# Mutating a minibinder against a Fulvivirga DUF1320 domain-containing protein

Target sequence: MFLTQQDYQDHVQADVLNKVINADLTIRTQTELKVQSLIESYLNVRYDISRIFNKSGSARNQTVLMYMVDMVVYRVYSRVAPSQVPQHVNDKYTDALNWLKMVAAGKLEPDLPKPAGDSEGSKFNVKYGSERKRNPYY

Starting binder: SEEKLKEIKEIGFAFLFLVVLMQGEKLKDEEFKNGVYEFLENLLEAKSIEEVMEALEKFKESQEKYFNEENINMAKSFYEKYKKLQ

Predicted structure:
């Protein structure tokens, strides 16, 4: 899975958390799968999600990692105490969704892998630096 | 019923997950770490909803000094879900 127990906490917390999660994976597994699917639905508009989520350790995008953890925590909290979700937990979830929407709309361009394409047409694009755009005549 | 027991156990594991996540610095205290493991074992071995709630009560009584207000509110919400399954 993309997330590990250490992504939630420091080393001591990670060891204890690992025992808790391994005892019953139902809520974690179902929640992580649903959150990843939701994130993929936004990112797949402009990015290669298989190359985003096949990474591990320090190769993972830190923004995706941060927002995924925040979204999982929100959903687990909502399972236990839906009427009492703290504002800070709710705000982090809202921030993650807003980021995903902006990325899907092209308003933000995070450093994430883009699809290798059947867009052989992009081979006609000349990159004159990081700011060049596609040219239909290339 | 078996489905109700499964549901209350899942909520118990989610509660424990959040307590561990929120109180991580305190897990260096061996008393707290052992209390977490005891609650986990009691959840796994519980064969009835009543046994799950006995485990929650034991955990609260022994470890409440490590809880913050959010953990206390979550425990109340967990107890309210137990009442609905009665």

All structures and binding changes here are computed predictions, not laboratory measurements.

## Round 1: L18D

Does L18D make the binder worse than the starting design?

Prediction: Yes, far worse. L18, in the binder's first helix, rests against target V76, Y77 and V80, and the variant has no reliable placement. Burying a charge against this hydrophobic patch is probably costly. The start remains the working design.

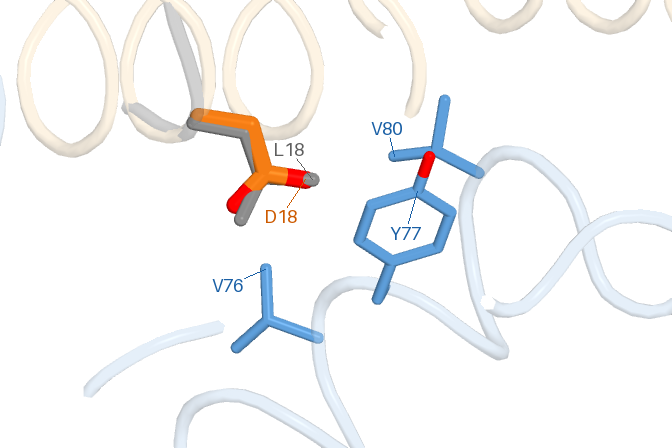
L18D overlaid on the earlier pose near target V76, Y77 and V80, with the old side chain gray, the new one orange and target residues blue. Dashes in these pictures mark polar contacts in a single prediction; the description keeps to bonds found in a majority of the models.

## Round 2: K33E/V36W

Does binding go down after K33E/V36W?

Prediction: Yes, sharply, and the pair is dropped. In the second helix, binder K33 lies against target V16, while V36 grazes target V16 and V20. The variant's position is uncertain, so charge reversal and added bulk are both suspects.

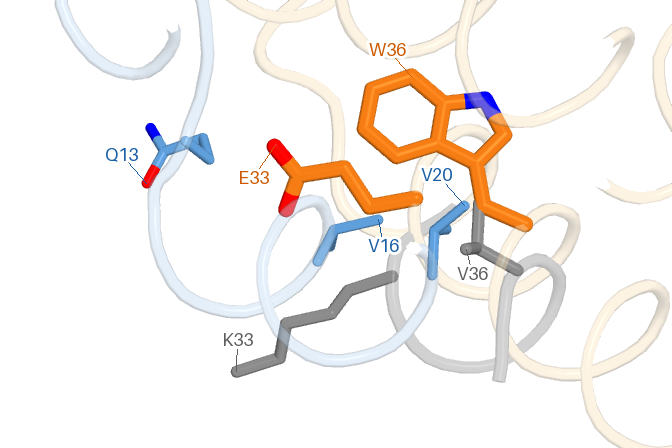
K33E/V36W near target Q13, V16 and V20.

## Round 3: E10Q/V20A/L21D/E70D

Suppose E10Q/V20A/L21D/E70D is introduced. What happens to binding?

Prediction: It weakens greatly, leaving no trustworthy arrangement, and the set is discarded. Binder E10 originally forms a salt bridge with target R79, and E70 hydrogen-bonds to target H88. Binder V20 meets target V16 and L17, and L21 meets target Y8 and V73. A charge at hydrophobic position 21 is a plausible but unisolated cause.

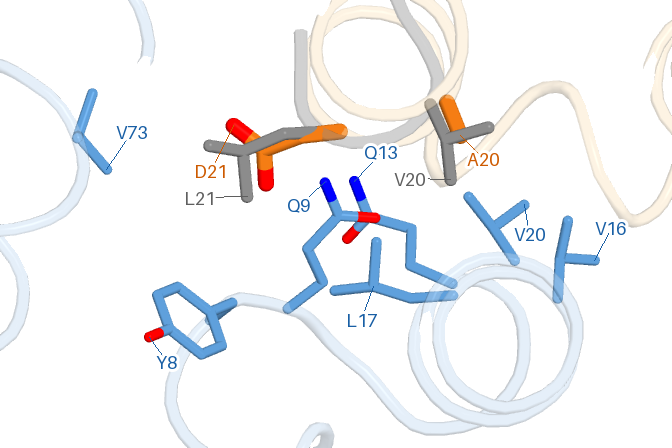
L21D and V20A overlaid on the earlier pose near target Y8, V16, L17 and V73.

## Round 4: A14L/V20I

How does A14L/V20I compare with the working design?

Prediction: It roughly matches it and is not adopted. Binder L14 keeps alanine's contact with target I27 and adds V76 and R79, while I20 trades target V16 and L17 for target V20. Binder K33 gains a salt bridge with target D15, but F17 loses target V76. Gains and losses may cancel.

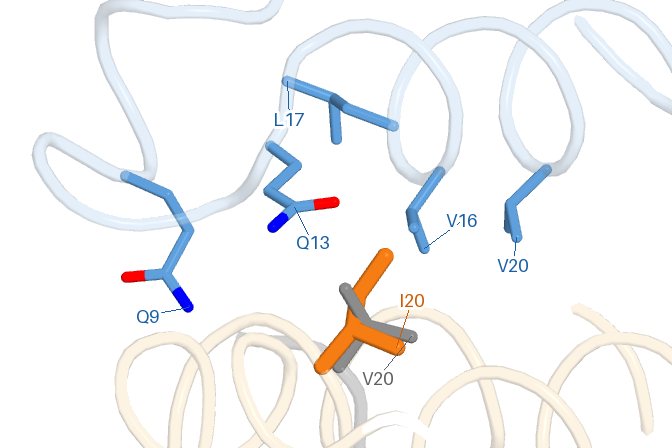
V20I near target V16, L17 and V20.

## Round 5: L16E

What is the expected effect of L16E?

Prediction: Much weaker binding, so leucine stays. Binder L16 leans on target V20, whereas the glutamate variant cannot be placed with confidence. A valine surface offers nothing to offset a carboxylate's loss of water, which may explain the drop.

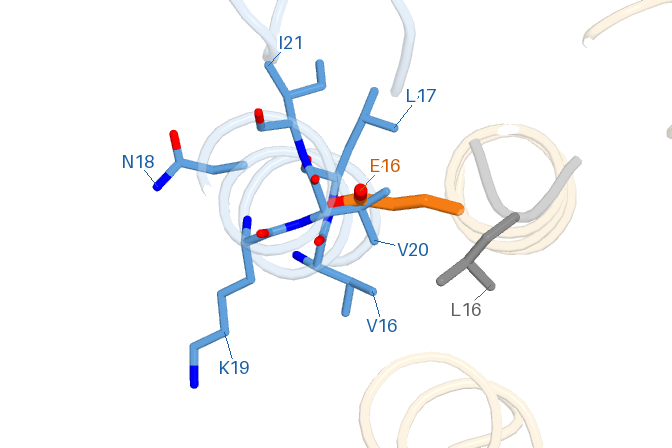
L16E overlaid on the earlier pose near target K19 and V20.

## Round 6: A14F/L18N

Is the A14F/L18N variant a worse binder than the working design?

Prediction: Yes, by a wide margin, with no dependable pose, and it is set aside. Binder F14 might crowd target I27, which alanine touches. Polar N18 probably suits target V76, Y77 and V80 poorly, echoing L18D, though the effects cannot be separated.

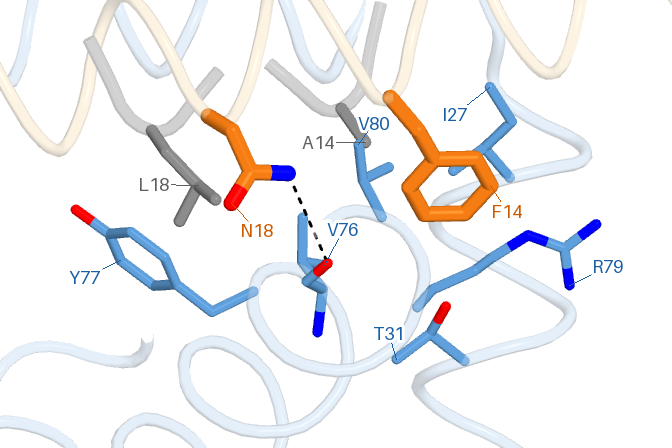
A14F/L18N near target I27, V76, Y77 and V80.

## Round 7: M22F

After M22F, does binding fall?

Prediction: No, it rises, and this becomes the working design. Binder M22, in the first helix, only brushes target Y77. Phenylalanine settles against target V73, Y77 and H88, suggesting that its ring fills unused space among hydrophobic and aromatic neighbours. Binder N73 also gains a hydrogen bond to target Q84, and K81 reaches target V80.

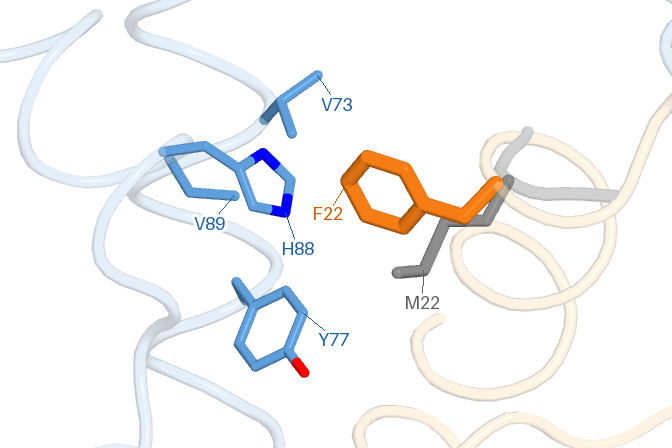
M22F near target V73, Y77, H88 and V89.

## Round 8: L27F/E70Y

If L27F/E70Y is added, what becomes of binding?

Prediction: It weakens, and neither mutation is kept. Binder F27 touches target V16 just as leucine does. In the fourth helix, Y70 retains target P86 but replaces glutamate's hydrogen bond to H88 with packing. Binder F22 loses target H88, perhaps through competition with tyrosine, and K81 loses target R79 and V80.

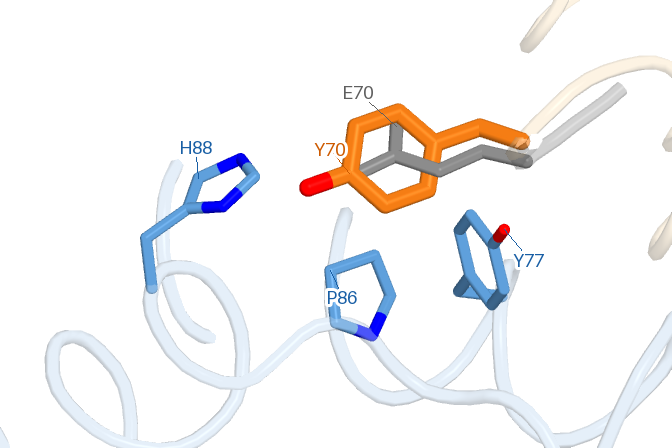
E70Y near target Y77, P86 and H88.

## Round 9: K33R/L44F

How does K33R/L44F measure up against the working design?

Prediction: It underperforms and is left behind. Binder R33 preserves lysine's contact with target V16, while F44 gives up leucine's faint touch on target A23. Indirect changes may matter more: binder F22 loses target H88, N73 loses its hydrogen bond to target Q84, and E10 approaches the similarly charged target D24.

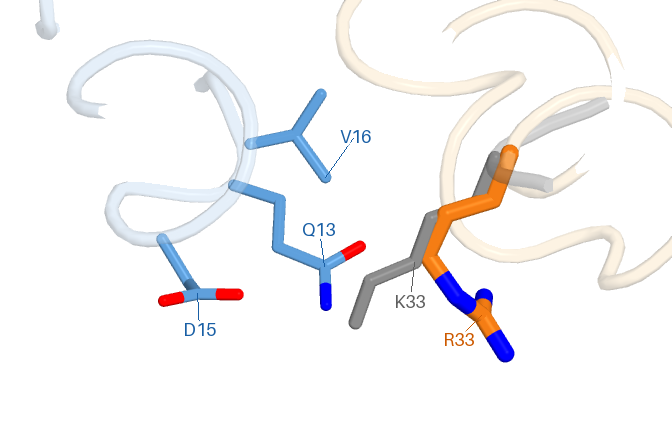
K33R near target Q13, D15 and V16.

## Round 10: L18Y/V20F/K28N/L40Y

In short, what should L18Y/V20F/K28N/L40Y do to binding?

Prediction: Diminish it severely, so the set is rejected. Binder K28 only skims target Q13, but the other sites are already packed: L18 against target V76, Y77 and V80, V20 against target L17, and L40 against target K19, V20 and A23. Aromatic rings may overfill them, though the variant yields no credible complex to inspect.

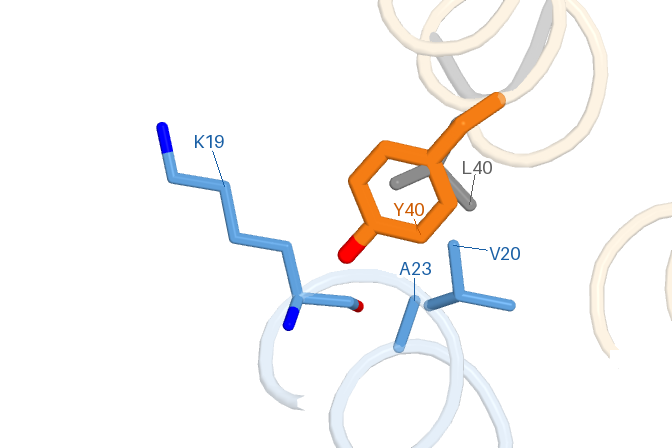
L40Y overlaid on the earlier pose near target K19, V20 and A23.

## Round 11: E25L

Does E25L leave the binder worse off?

Prediction: Yes, much worse, so glutamate stays. Binder E25, in the first helix, grazes target H11, while leucine finds no lasting partner. Binder N73 loses its hydrogen bond to target Q84, and V20 gains target V16. These small shifts do not explain so large a drop.

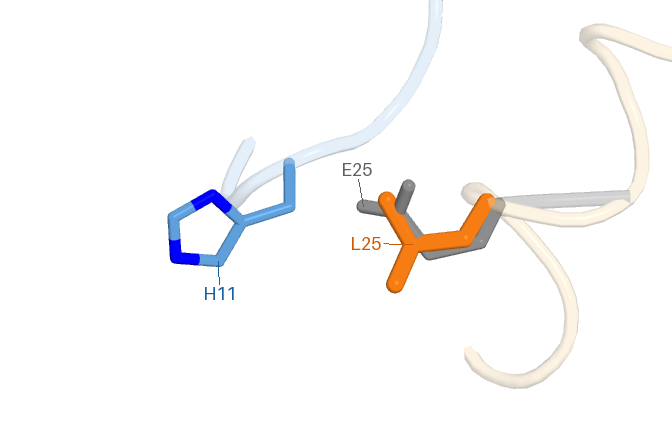
E25L near target H11.

## Round 12: F13V/F17L/K33I/N73S

Does binding decline with F13V/F17L/K33I/N73S?

Prediction: Yes, and the working design is unchanged. Binder F17 nestles among target Y8, L17, I21 and V76, but leucine meets target V20 and R28 instead. Binder V13 shifts from target D24 to A23, I33 adds target V12, and S73 keeps the hydrogen bond to target Q84. Vacating the phenylalanine pocket is a likely contributor, although no variant tests it alone.

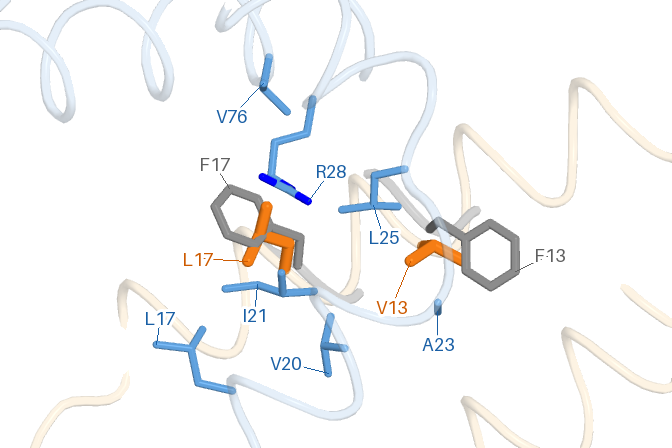
F17L and F13V near target V20, I21, A23, R28 and V76.

## Round 13: L18Q

Suppose the binder carries L18Q. How does binding respond?

Prediction: It weakens drastically, with no convincing placement, and leucine is retained. Glutamine is uncharged, so the trouble beside target V76, Y77 and V80 seems to extend beyond charge to polarity or poor fit.

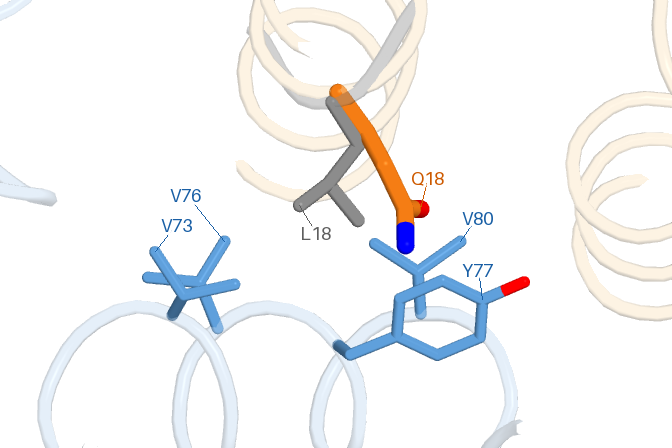
L18Q overlaid on the earlier pose near target V76, Y77 and V80.

## Round 14: K9R/A14Q/V20S/N73F

How does K9R/A14Q/V20S/N73F fare against the working design?

Prediction: It outperforms it and takes its place. Binder Q14 packs against target I27 and V76, which alanine now only brushes. Binder S20 makes lighter contact than valine, F73 stays against target Q84 without the hydrogen bond, and position 9 has no steady partner either way. Glutamine's longer reach may help, but no single mutation can be credited.

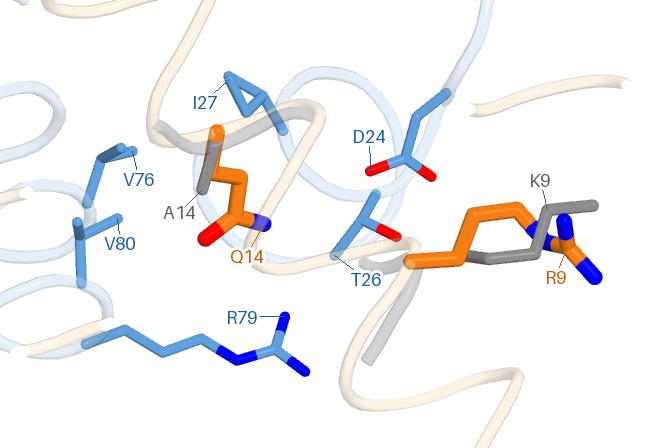
A14Q and K9R near target D24, I27, V76 and R79.

## Round 15: A55G/F78M

What effect is expected from A55G/F78M?

Prediction: Stronger binding, and both mutations are carried forward. Binder position 55, in the third helix, has no regular target contact before or after, and M78 drops phenylalanine's slight touch on target V80. Binder E7 gains a salt bridge with target R79, while F15 and K81 lose target V80. The benefit may be indirect, as these contacts do not clearly explain it.

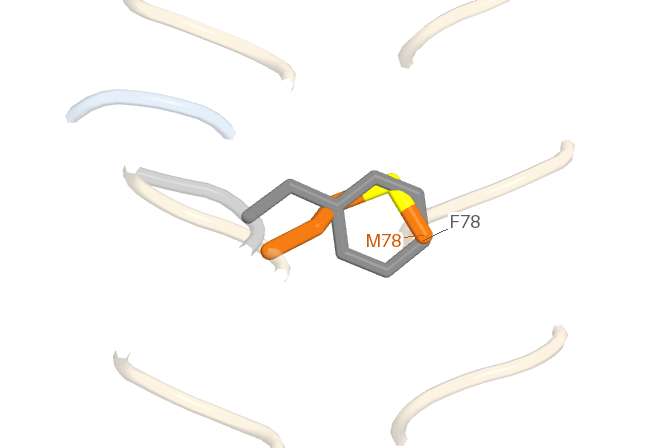
F78M, with no target residue near enough to be drawn.

## Round 16: F13N/F22W/Y37W/L44Q

Is F13N/F22W/Y37W/L44Q worse than the working design?

Prediction: Yes, far worse, with no secure pose, and it is not kept. Binder F13 lies against target A23 and D24, L44 grazes target A23, and Y37 covers target V16 and K19. Binder F22 fits among target V73, Y77, H88 and V89, where tryptophan may be too large, but any of the mutations could be responsible.

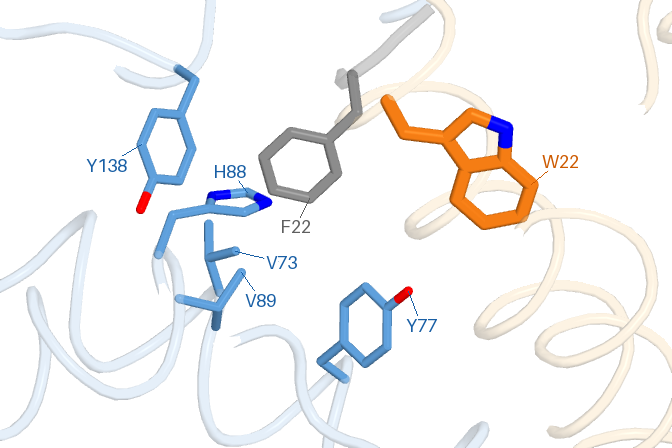
F22W overlaid on the earlier pose near target V73, Y77, H88 and V89.

## The resulting design

The best design comes from round 15 and carries K9R/A14Q/V20S/M22F/A55G/N73F/F78M. It is predicted to bind far better than the start, with a confidently modelled interface.

Final binder: SEEKLKEIREIGFQFLFLVSLFQGEKLKDEEFKNGVYEFLENLLEAKSIEEVMEGLEKFKESQEKYFNEENIFMAKSMYEKYKKLQ

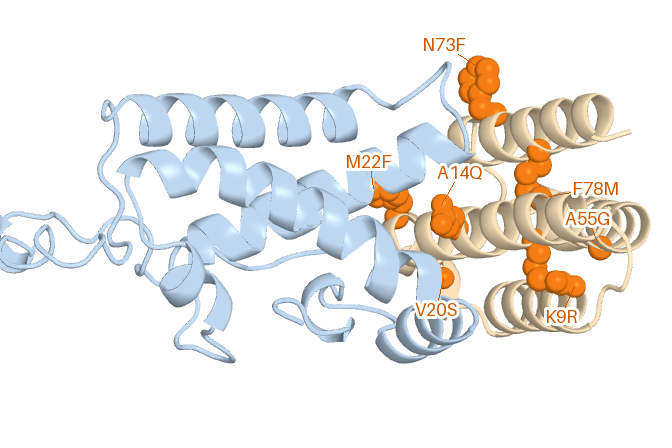
The final complex, with the target pale blue, the binder pale orange and side chains that differ from the start as orange spheres.

## What does this target want from a binder?

The predictions favor a hydrophobic face on the binder's first helix. Single mutations give the clearest support: leucine at 16 against target V20, leucine at 18 against target V76, Y77 and V80, and phenylalanine at 22 among target V73, Y77, H88 and V89. Binder F17 in the pocket around target Y8 and I21, and L21 against target V73, also look worth preserving, though they change only in combinations.

Around that core, the modelled interface uses binder Y37 and L40 against the target's V16 to A23 stretch, and M74 against target Y77 and V80. Complementary charges line the edge, pairing binder E7 and E10 with target R79, and binder K33 with target D15. Binder positions 14 and 20 tolerate glutamine and serine together.

The predictions argue against an acid at binder position 16, polar side chains at 18, and leucine in place of E25. Extra bulk appears useful where there is room, as with M22F, but every combination that puts a larger aromatic on an already packed site fares worse, apart from the one containing N73F.